# An antibody Fv against a YhzD-like protein from Bacillales

The surface this antibody covers combines one face of a helix, a neighbouring patch of strands and the loops at their borders. It belongs to a YhzD-like protein from Bacillales, and the sequence shown may be a single domain of that protein. All structures and binding outcomes here come from computation rather than experiment.

Target sequence: MYHMTVFDLDGKVLYDEVLHANTDQEAKKVGYAWLSEHNHEDKPHRIFHTTGRLVSFKPHSFQLHQAKSS

Starting Fv: VH: EVQLVESGGDLVKPGGSLKLSCAASRFTFSRYSMSWVRQTPDKRLEWVATILGFVDITYYPDSVKGRFTISRDNAKNTLYLQMSSLRSEDTAMYYCARNERSAMAYWGQGTSVTVSS VL: DVVMTQTPLSLPVSLGDQASISCRSSQSLLLLFGGSSLHWYLQKPGQSPKVLMYKASNRASGVSDRFSGSGSGTDFTLKISRVEAEDLGVYFCSQTYSLPYTFGAGTKLELK

A model of the two together, with the target as the first chain:
């Protein structure tokens, strides 16, 4: 069983769902289709097998103009 | 608002084939996962098929796998369900739905399929 | 397959009553951040189903705040604080945690 989480750039949870897939490659296909559906390809995400094995990971991209805390 | 209109329901004999259509409007069709759900004469709801947006990945329960094919034509904003080897237990009202947050968020009005000798 | 069990199957009420509908799943539907992949639908007489609640407790757009959902994992409840005539119909729960997606048998909310 696979799972995907997606976060906004501010850390808000945008997605928390099971991905219905039988292989790592299929899980990435399903997860990336969701990102495209919602225009969230630029958002941090994780895809993992429920045993804990990481399948896909995108960290928050650093942008100098995105710092909100002073 | 989302609009979904099913068509193509008919009376067919067991072993027959039928193709259902769902015309979608008032949203960007290609972006959304779409499903078929049926309501049998006893009023129970049964999920029939899902097709993802952006990719050709489809899902089916074992009850229809190998007999039914969900497909979409994004240029025509139309969802399809090709049914073959129909059985009496396939008799139902067939609904087209747009998925949202994994749920069946928006439903059409349905099209009736009767499989009888 | 995940079996969804609704109780009661028929719920007679008077207008203005509170109503409570239960849904139980044969396995946990719990997600990582505390949500559950359980949804509620209402089918009014002569109509197609309409989504009422997402992920146990999140009302769909345009749904009255008289509706509230609670529960997580395997046990879920839909409550109506004051039943109105437009609330009558059949309520279904469903899960999208595991394939195949499955529905409860429905709870018919009807006048006494």
């Amino acid at each position: 069983m696979y799972h995907m989480t997606v976060f906004d750039l501010d850390g808000k949870v945008l997605y928390d769902e099971v991905l219905h897939a039988n292989t790592d490659q299929e899980a990435k296909k399903v997860g990336y289709a969701w990102l495209s559906e919602h225009n969230h390809e630029d958002k941090p995400h994780r895809i993992f097998h429920t045993t804990g094995r990481l399948v896909s990971f995108k960290p928050h991209s650093f942008q100098l103009h995105q710092a909100k805390s002073s | 608002e989302v609009q979904l209109v099913e068509s193509g329901g008919d009376l067919v004999k067991p072993g027959g084939s039928l193709k259902l259509s769902c015309a979608a409007s008032r949203f960007t069709f290609s972006r959304y996962s779409m499903s078929w759900v049926r309501q049998t004469p006893d009023k129970r709801l049964e999920w029939v098929a899902t097709i993802l947006g952006f990719v050709d990945i489809t899902y089916y329960p074992d009850s229809v796998k190998g007999r039914f094919t969900i497909s979409r034509d994004n240029a025509k904003n139309t969802l399809y369900l090709q049914m073959s080897s129909l059985r009496s237990e396939d008799t139902a009202m067939y609904y087209c739905a747009r998925n949202e947050r994994s749920a069946m968020a928006y439903w059409g009005q349905g099209t009736s399929v009767t499989v009888s000798s | 397959d995940v079996v969804m069990t609704q109780t009661p199957l028929s719920l007679p009420v008077s207008l203005g009553d509170q109503a409570s509908i239960s849904c139980r799943s044969s396995q946990s539907l719990l997600l990582l951040f505390g949500g559950s992949s359980l949804h509620w639908y209402l089918q009014k007489p002569g109509q197609s189903p309409k989504v009422l609640m997402y992920k146990a407790s999140n009302r769909a757009s345009g749904v009255s705040d008289r509706f509230s959902g609670s529960g997580s994992g395997t046990d879920f409840t839909l409550k109506i604080s004051r039943v109105e005539a437009e609330d009558l119909g059949v309520y279904f729960c469903s899960q999208t945690y595991s394939l195949p997606y499955t529905f409860g048998a429905g709870t018919k909310l009807e006048l006494k």

HC and LC mark the binder's heavy and light chains, and residues without either label belong to the target. Numbering runs sequentially along each chain, not by an antibody scheme.

In the starting model, the heavy-chain loop CDR-H2 lies along the helix from Lys29 to Glu37. CDR-L1 covers the strands around Asp16 and Glu17, while CDR-L3 meets Met1, Val18 and His20. Each candidate is built on the running best, initially the starting Fv, and compared with it.

## The light chain at His20 and the strands

The first candidate carries LC Leu99Tyr in CDR-L3, and its predicted binding outlook is negative. LC Leu99 packs against His20, a loop residue also held by HC Tyr59 and LC Tyr101. A further aromatic ring may crowd this site, but the variant yields no reliable pose in which to check that idea. The leucine stays.

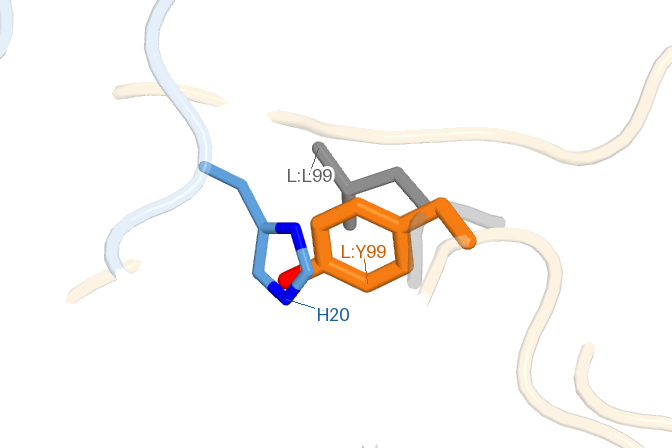
LC Leu99Tyr beside His20, with the old side chain gray, the new one orange and target residues blue, as in all the close-ups. Here and below, any dashes link polar atoms that lie close in one sampled model; the text goes by what most predictions agree on, which may be fewer bonds.

With LC Leu31Phe and LC Leu32Phe together in CDR-L1, predicted association with the target deteriorates. LC residue 31 moves from Asp16 and Glu17 to His3 and Val18. LC residue 32 keeps Phe48 but gives up His3 and its backbone hydrogen bond to Asp16. LC Phe33 also leaves Val13, and HC Ser102 replaces LC Ser37 as a hydrogen-bond partner of Glu17. The larger rings apparently unseat the loop, though neither can be blamed individually, and the pair is dropped.

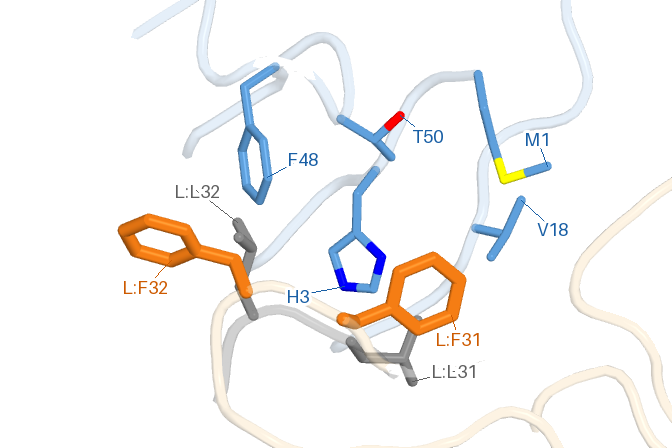
LC Leu31Phe and LC Leu32Phe near Met1, His3, Val18, Phe48 and Thr50, with the old binder laid onto the new pose.

## The helix face and the corner at Met1

Swapped into CDR-H2 of the running best, HC Phe54Tyr leaves predicted binding about the same. Either ring packs on Ser36 and Glu37, and the tyrosine also reaches Ala33. Its hydroxyl finds no hydrogen-bond partner on the target, which suggests that the shared ring does the work. Phenylalanine is retained.

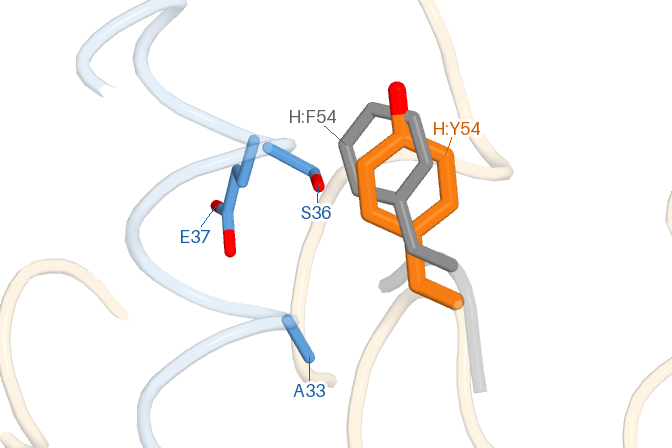
HC Phe54Tyr against Ala33, Ser36 and Glu37.

The variant combining HC Gly53Ala in CDR-H2 with LC Ser98Arg in CDR-L3 should, by prediction, bind more tightly than the running best. HC Gly53 only grazes Ala33, and the alanine lightly touches Glu37 as well. LC Ser98 brushes His20, whereas the long arginine side chain packs on Met1. Added packing or a less flexible CDR-H2 could account for the gain, but the changes are not tested separately. Both enter the running best.

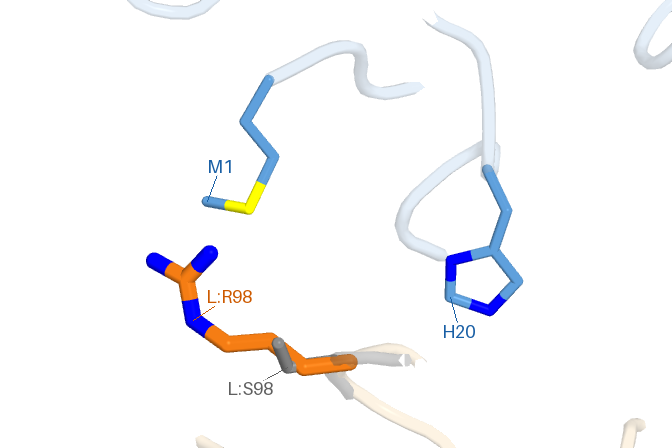
LC Ser98Arg, one of this candidate's two changes, with Met1 and His20.

For LC Tyr97Thr, also in CDR-L3, the predicted consequence for complex formation is a loss. The tyrosine ring covers Met1 and Val18, both hydrophobic, while threonine merely skims Val18 and His20. LC Lys55 also stops packing on Glu17. Threonine seems too small to cover this patch, so tyrosine remains.

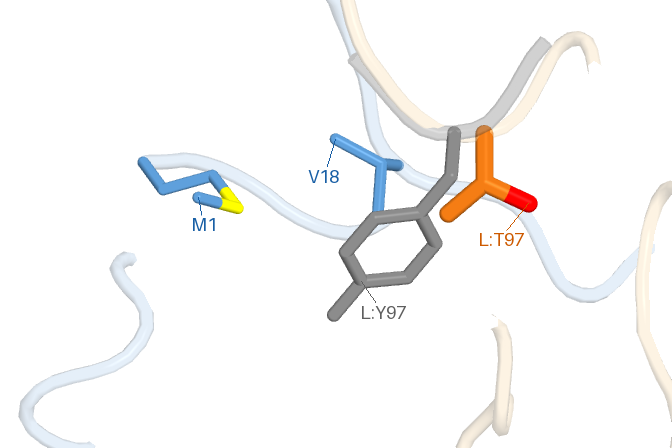
LC Tyr97Thr next to Met1 and Val18.

For HC Ile57Gly in CDR-H2, the predicted binding outlook is strongly negative. The isoleucine packs on Lys29 in the helix, and a lysine's long hydrocarbon stem can serve as a good nonpolar partner. Glycine removes the side chain and may loosen the loop too. The variant cannot be placed on the target with confidence, so these explanations remain tentative, and the change is discarded.

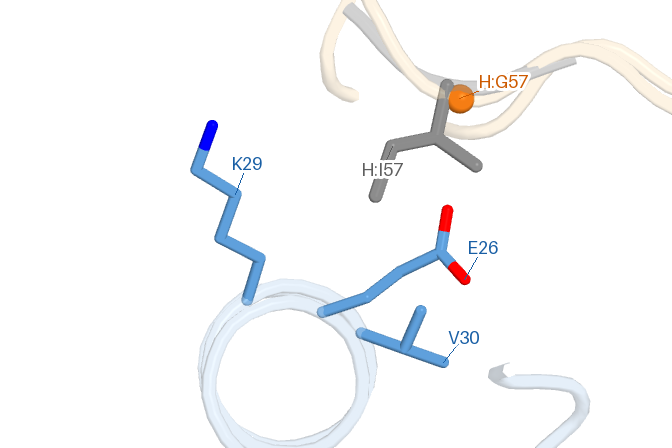
HC Ile57Gly near Glu26, Lys29 and Val30, with the variant laid onto the earlier design's pose.

With HC Ser33Arg in CDR-H1, modelled association with the target improves. Serine hardly reaches Glu37, but arginine packs against it and forms a salt bridge. HC Ala53 now packs on Glu37 as well. A long, positively charged side chain appears well matched to this acidic helix residue, and the candidate becomes the running best.

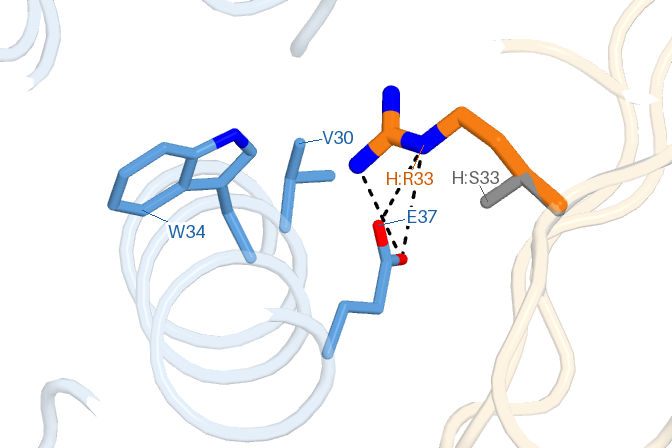
HC Ser33Arg with Val30, Trp34 and Glu37.

## CDR-L1 on the strands

Introduced into the running best, LC Phe33Tyr makes little difference to predicted binding. Both rings lie on Thr5, Phe7, Val13 and Asp16, and both residues keep a backbone hydrogen bond to Asp16. The patch evidently has room for the hydroxyl without rewarding it. Phenylalanine stays.

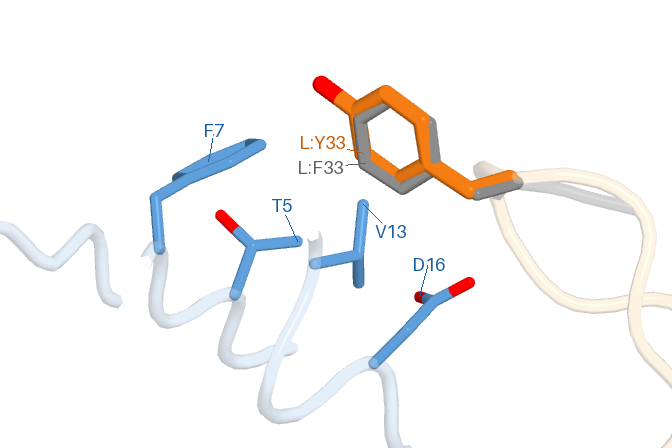
LC Phe33Tyr over Thr5, Phe7, Val13 and Asp16.

The LC Leu31Ile variant is expected to bind far less tightly than the running best. Leucine packs on Asp16 and Glu17, while isoleucine keeps Asp16 but exchanges Glu17 for His3. The two side chains are isomers, so shape is the likely issue: isoleucine branches next to the backbone and may suit this loop poorly. The modest shift in contacts does not fully explain so large a loss. Leucine is kept.

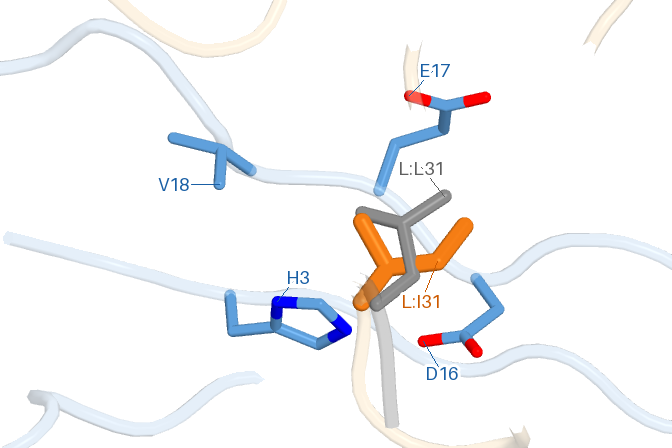
LC Leu31Ile among His3, Asp16, Glu17 and Val18.

## CDR-H1 at the end of the helix

For HC Arg31Tyr, the computed consequence for complex formation is a large loss. The arginine hydrogen-bonds to the backbone of Ser36 and to Asn39 in the loop beyond the helix. Tyrosine makes neither bond and only grazes Glu37. Arginine's flexible reach and multiple hydrogen-bond donors probably let it bridge this site as a rigid ring cannot, and it remains in place.

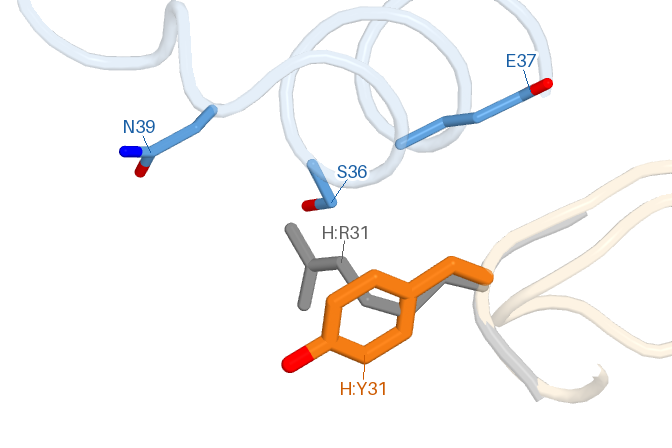
HC Arg31Tyr with Ser36, Glu37 and Asn39.

For HC Arg33Tyr, the predicted outlook is strongly negative. Tyrosine still packs on Glu37, but the salt bridge disappears, as does the packing of HC Ala53 on that glutamate. Both the small serine and the large tyrosine fare worse than arginine here, which points to charge pairing rather than bulk alone. The arginine is retained.

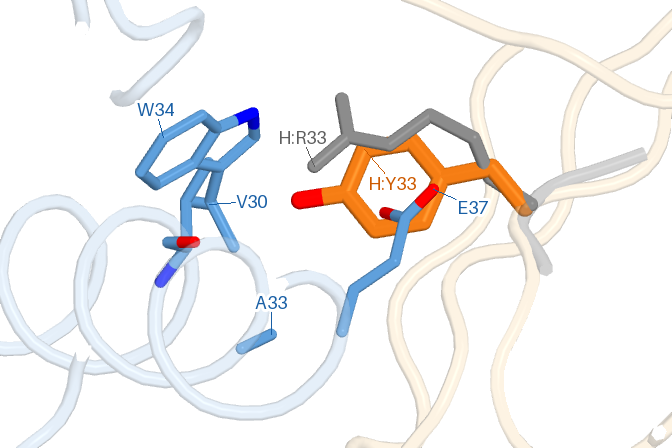
HC Arg33Tyr near Val30, Ala33, Trp34 and Glu37.

## Around Asp16, Glu17 and Val18, and back to CDR-H1

With LC Ser37Leu in CDR-L1, association with the target is predicted to weaken. The serine's hydrogen bond to Glu17 gives way to leucine packing on Val18, and LC Phe33 loses contact with Phe7. The new hydrophobic contact apparently fails to repay the lost polar one and the disturbance nearby. Serine stays.

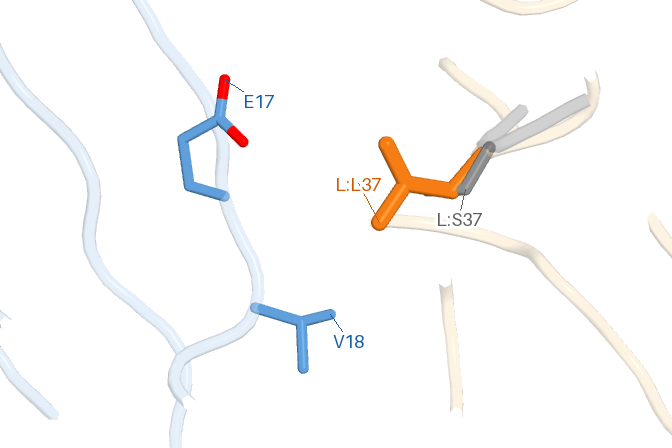
LC Ser37Leu beside Glu17 and Val18.

Placed in the same loop, LC Leu32Asp impairs predicted binding. The aspartate keeps the backbone hydrogen bond to Asp16, still packs on His3 and even hydrogen-bonds to it. However, it abandons Phe48 and brings a negative charge close to Asp16. LC Leu31 and LC Ser37 also lose their contacts with Glu17. Charge repulsion and lost nonpolar packing may both contribute, and the change is rejected.

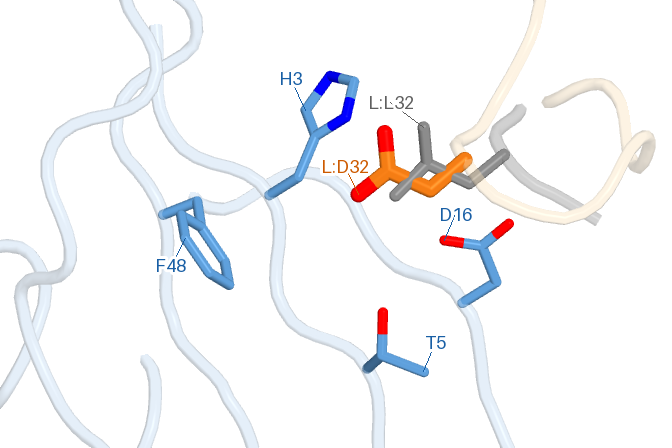
LC Leu32Asp with His3, Thr5, Asp16 and Phe48.

The variant with HC Tyr32Asn in CDR-H1 is expected to bind more tightly than the running best. Neither residue touches the target consistently, so the contacts do not explain the gain. The position lies between HC Arg31 and HC Arg33, and an effect on how the loop presents them is conceivable but unproven. This candidate becomes the running best.

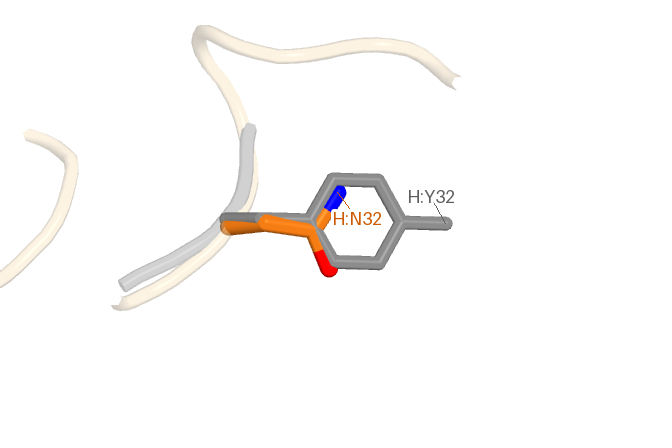
HC Tyr32Asn, with no target residue close enough to be drawn.

For LC Tyr97Leu in CDR-L3, the predicted effect on complex formation is a loss. Leucine packs on Val18 but misses Met1, and Glu17 again loses its contacts with LC Leu31 and LC Ser37. Taken with the threonine result, this suggests that the site needs a side chain broad enough to span both Met1 and Val18. Tyrosine is kept.

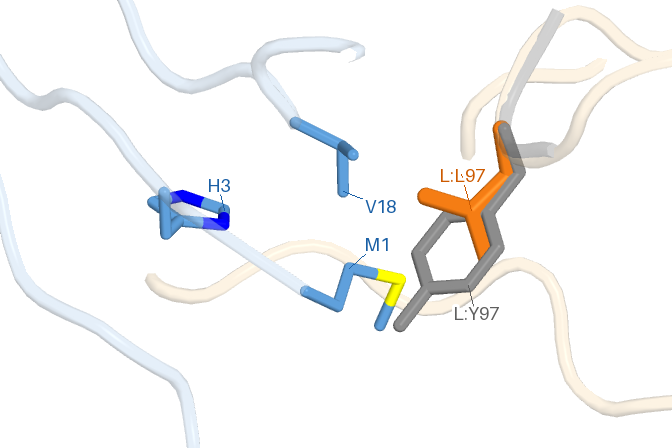
LC Tyr97Leu near Met1, His3 and Val18.

For LC Leu32Ala in CDR-L1, the predicted binding outlook is negative. The backbone hydrogen bond to Asp16 survives, but packing on Phe48 is lost, along with the bond from LC Ser37 to Glu17. Alanine carries no charge, so repulsion cannot be the whole story at this position. Reaching Phe48 without displacing the loop seems to matter, and leucine stays.

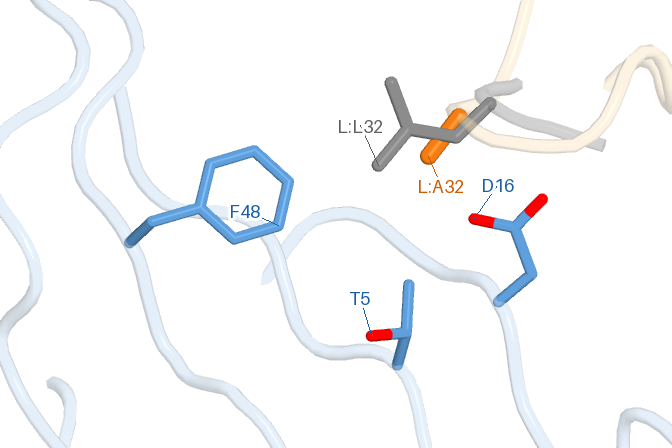
LC Leu32Ala with Thr5, Asp16 and Phe48.

## The interface as a whole

The best design overall carries HC Tyr32Asn, HC Ser33Arg, HC Gly53Ala and LC Ser98Arg. It is predicted to bind far better than the starting Fv, and its interface is modelled with confidence.

Final Fv: VH: EVQLVESGGDLVKPGGSLKLSCAASRFTFSRNRMSWVRQTPDKRLEWVATILAFVDITYYPDSVKGRFTISRDNAKNTLYLQMSSLRSEDTAMYYCARNERSAMAYWGQGTSVTVSS VL: DVVMTQTPLSLPVSLGDQASISCRSSQSLLLLFGGSSLHWYLQKPGQSPKVLMYKASNRASGVSDRFSGSGSGTDFTLKISRVEAEDLGVYFCSQTYRLPYTFGAGTKLELK

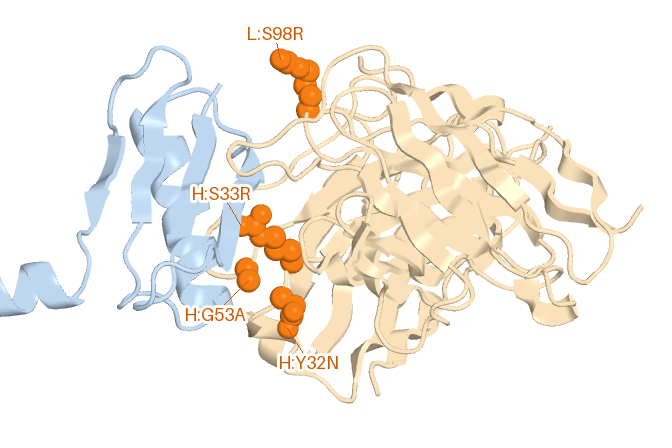
The whole final complex, with the target pale blue, the binder pale orange and the side chains that differ from the start as orange spheres.

On the helix side, the predictions favor arginine at HC 33 to pair with Glu37 and at HC 31 to bond with Ser36 and Asn39. They also favor isoleucine at HC 57 against Lys29, and accept either phenylalanine or tyrosine at HC 54. Asparagine at HC 32 is preferred for unclear reasons, while HC Ala53 and LC Arg98 are supported only as a pair.

On the strands, the models favor leucines at LC 31 and LC 32, phenylalanine or tyrosine at LC 33, and a small hydrogen-bonding serine at LC 37 facing Glu17. At the adjoining loops, they prefer tyrosine at LC 97 across Met1 and Val18, and leucine at LC 99 beside His20.

The predictions argue against replacing either CDR-H1 arginine with tyrosine, shrinking HC 57, LC 32 or LC 97, and placing an acid near Asp16. They also disfavor isoleucine at LC 31, paired phenylalanines at LC 31 and LC 32, leucine at LC 37 and tyrosine at LC 99. A new contact is worth little in these models if it comes at the cost of CDR-L1's hold on Asp16 and Glu17.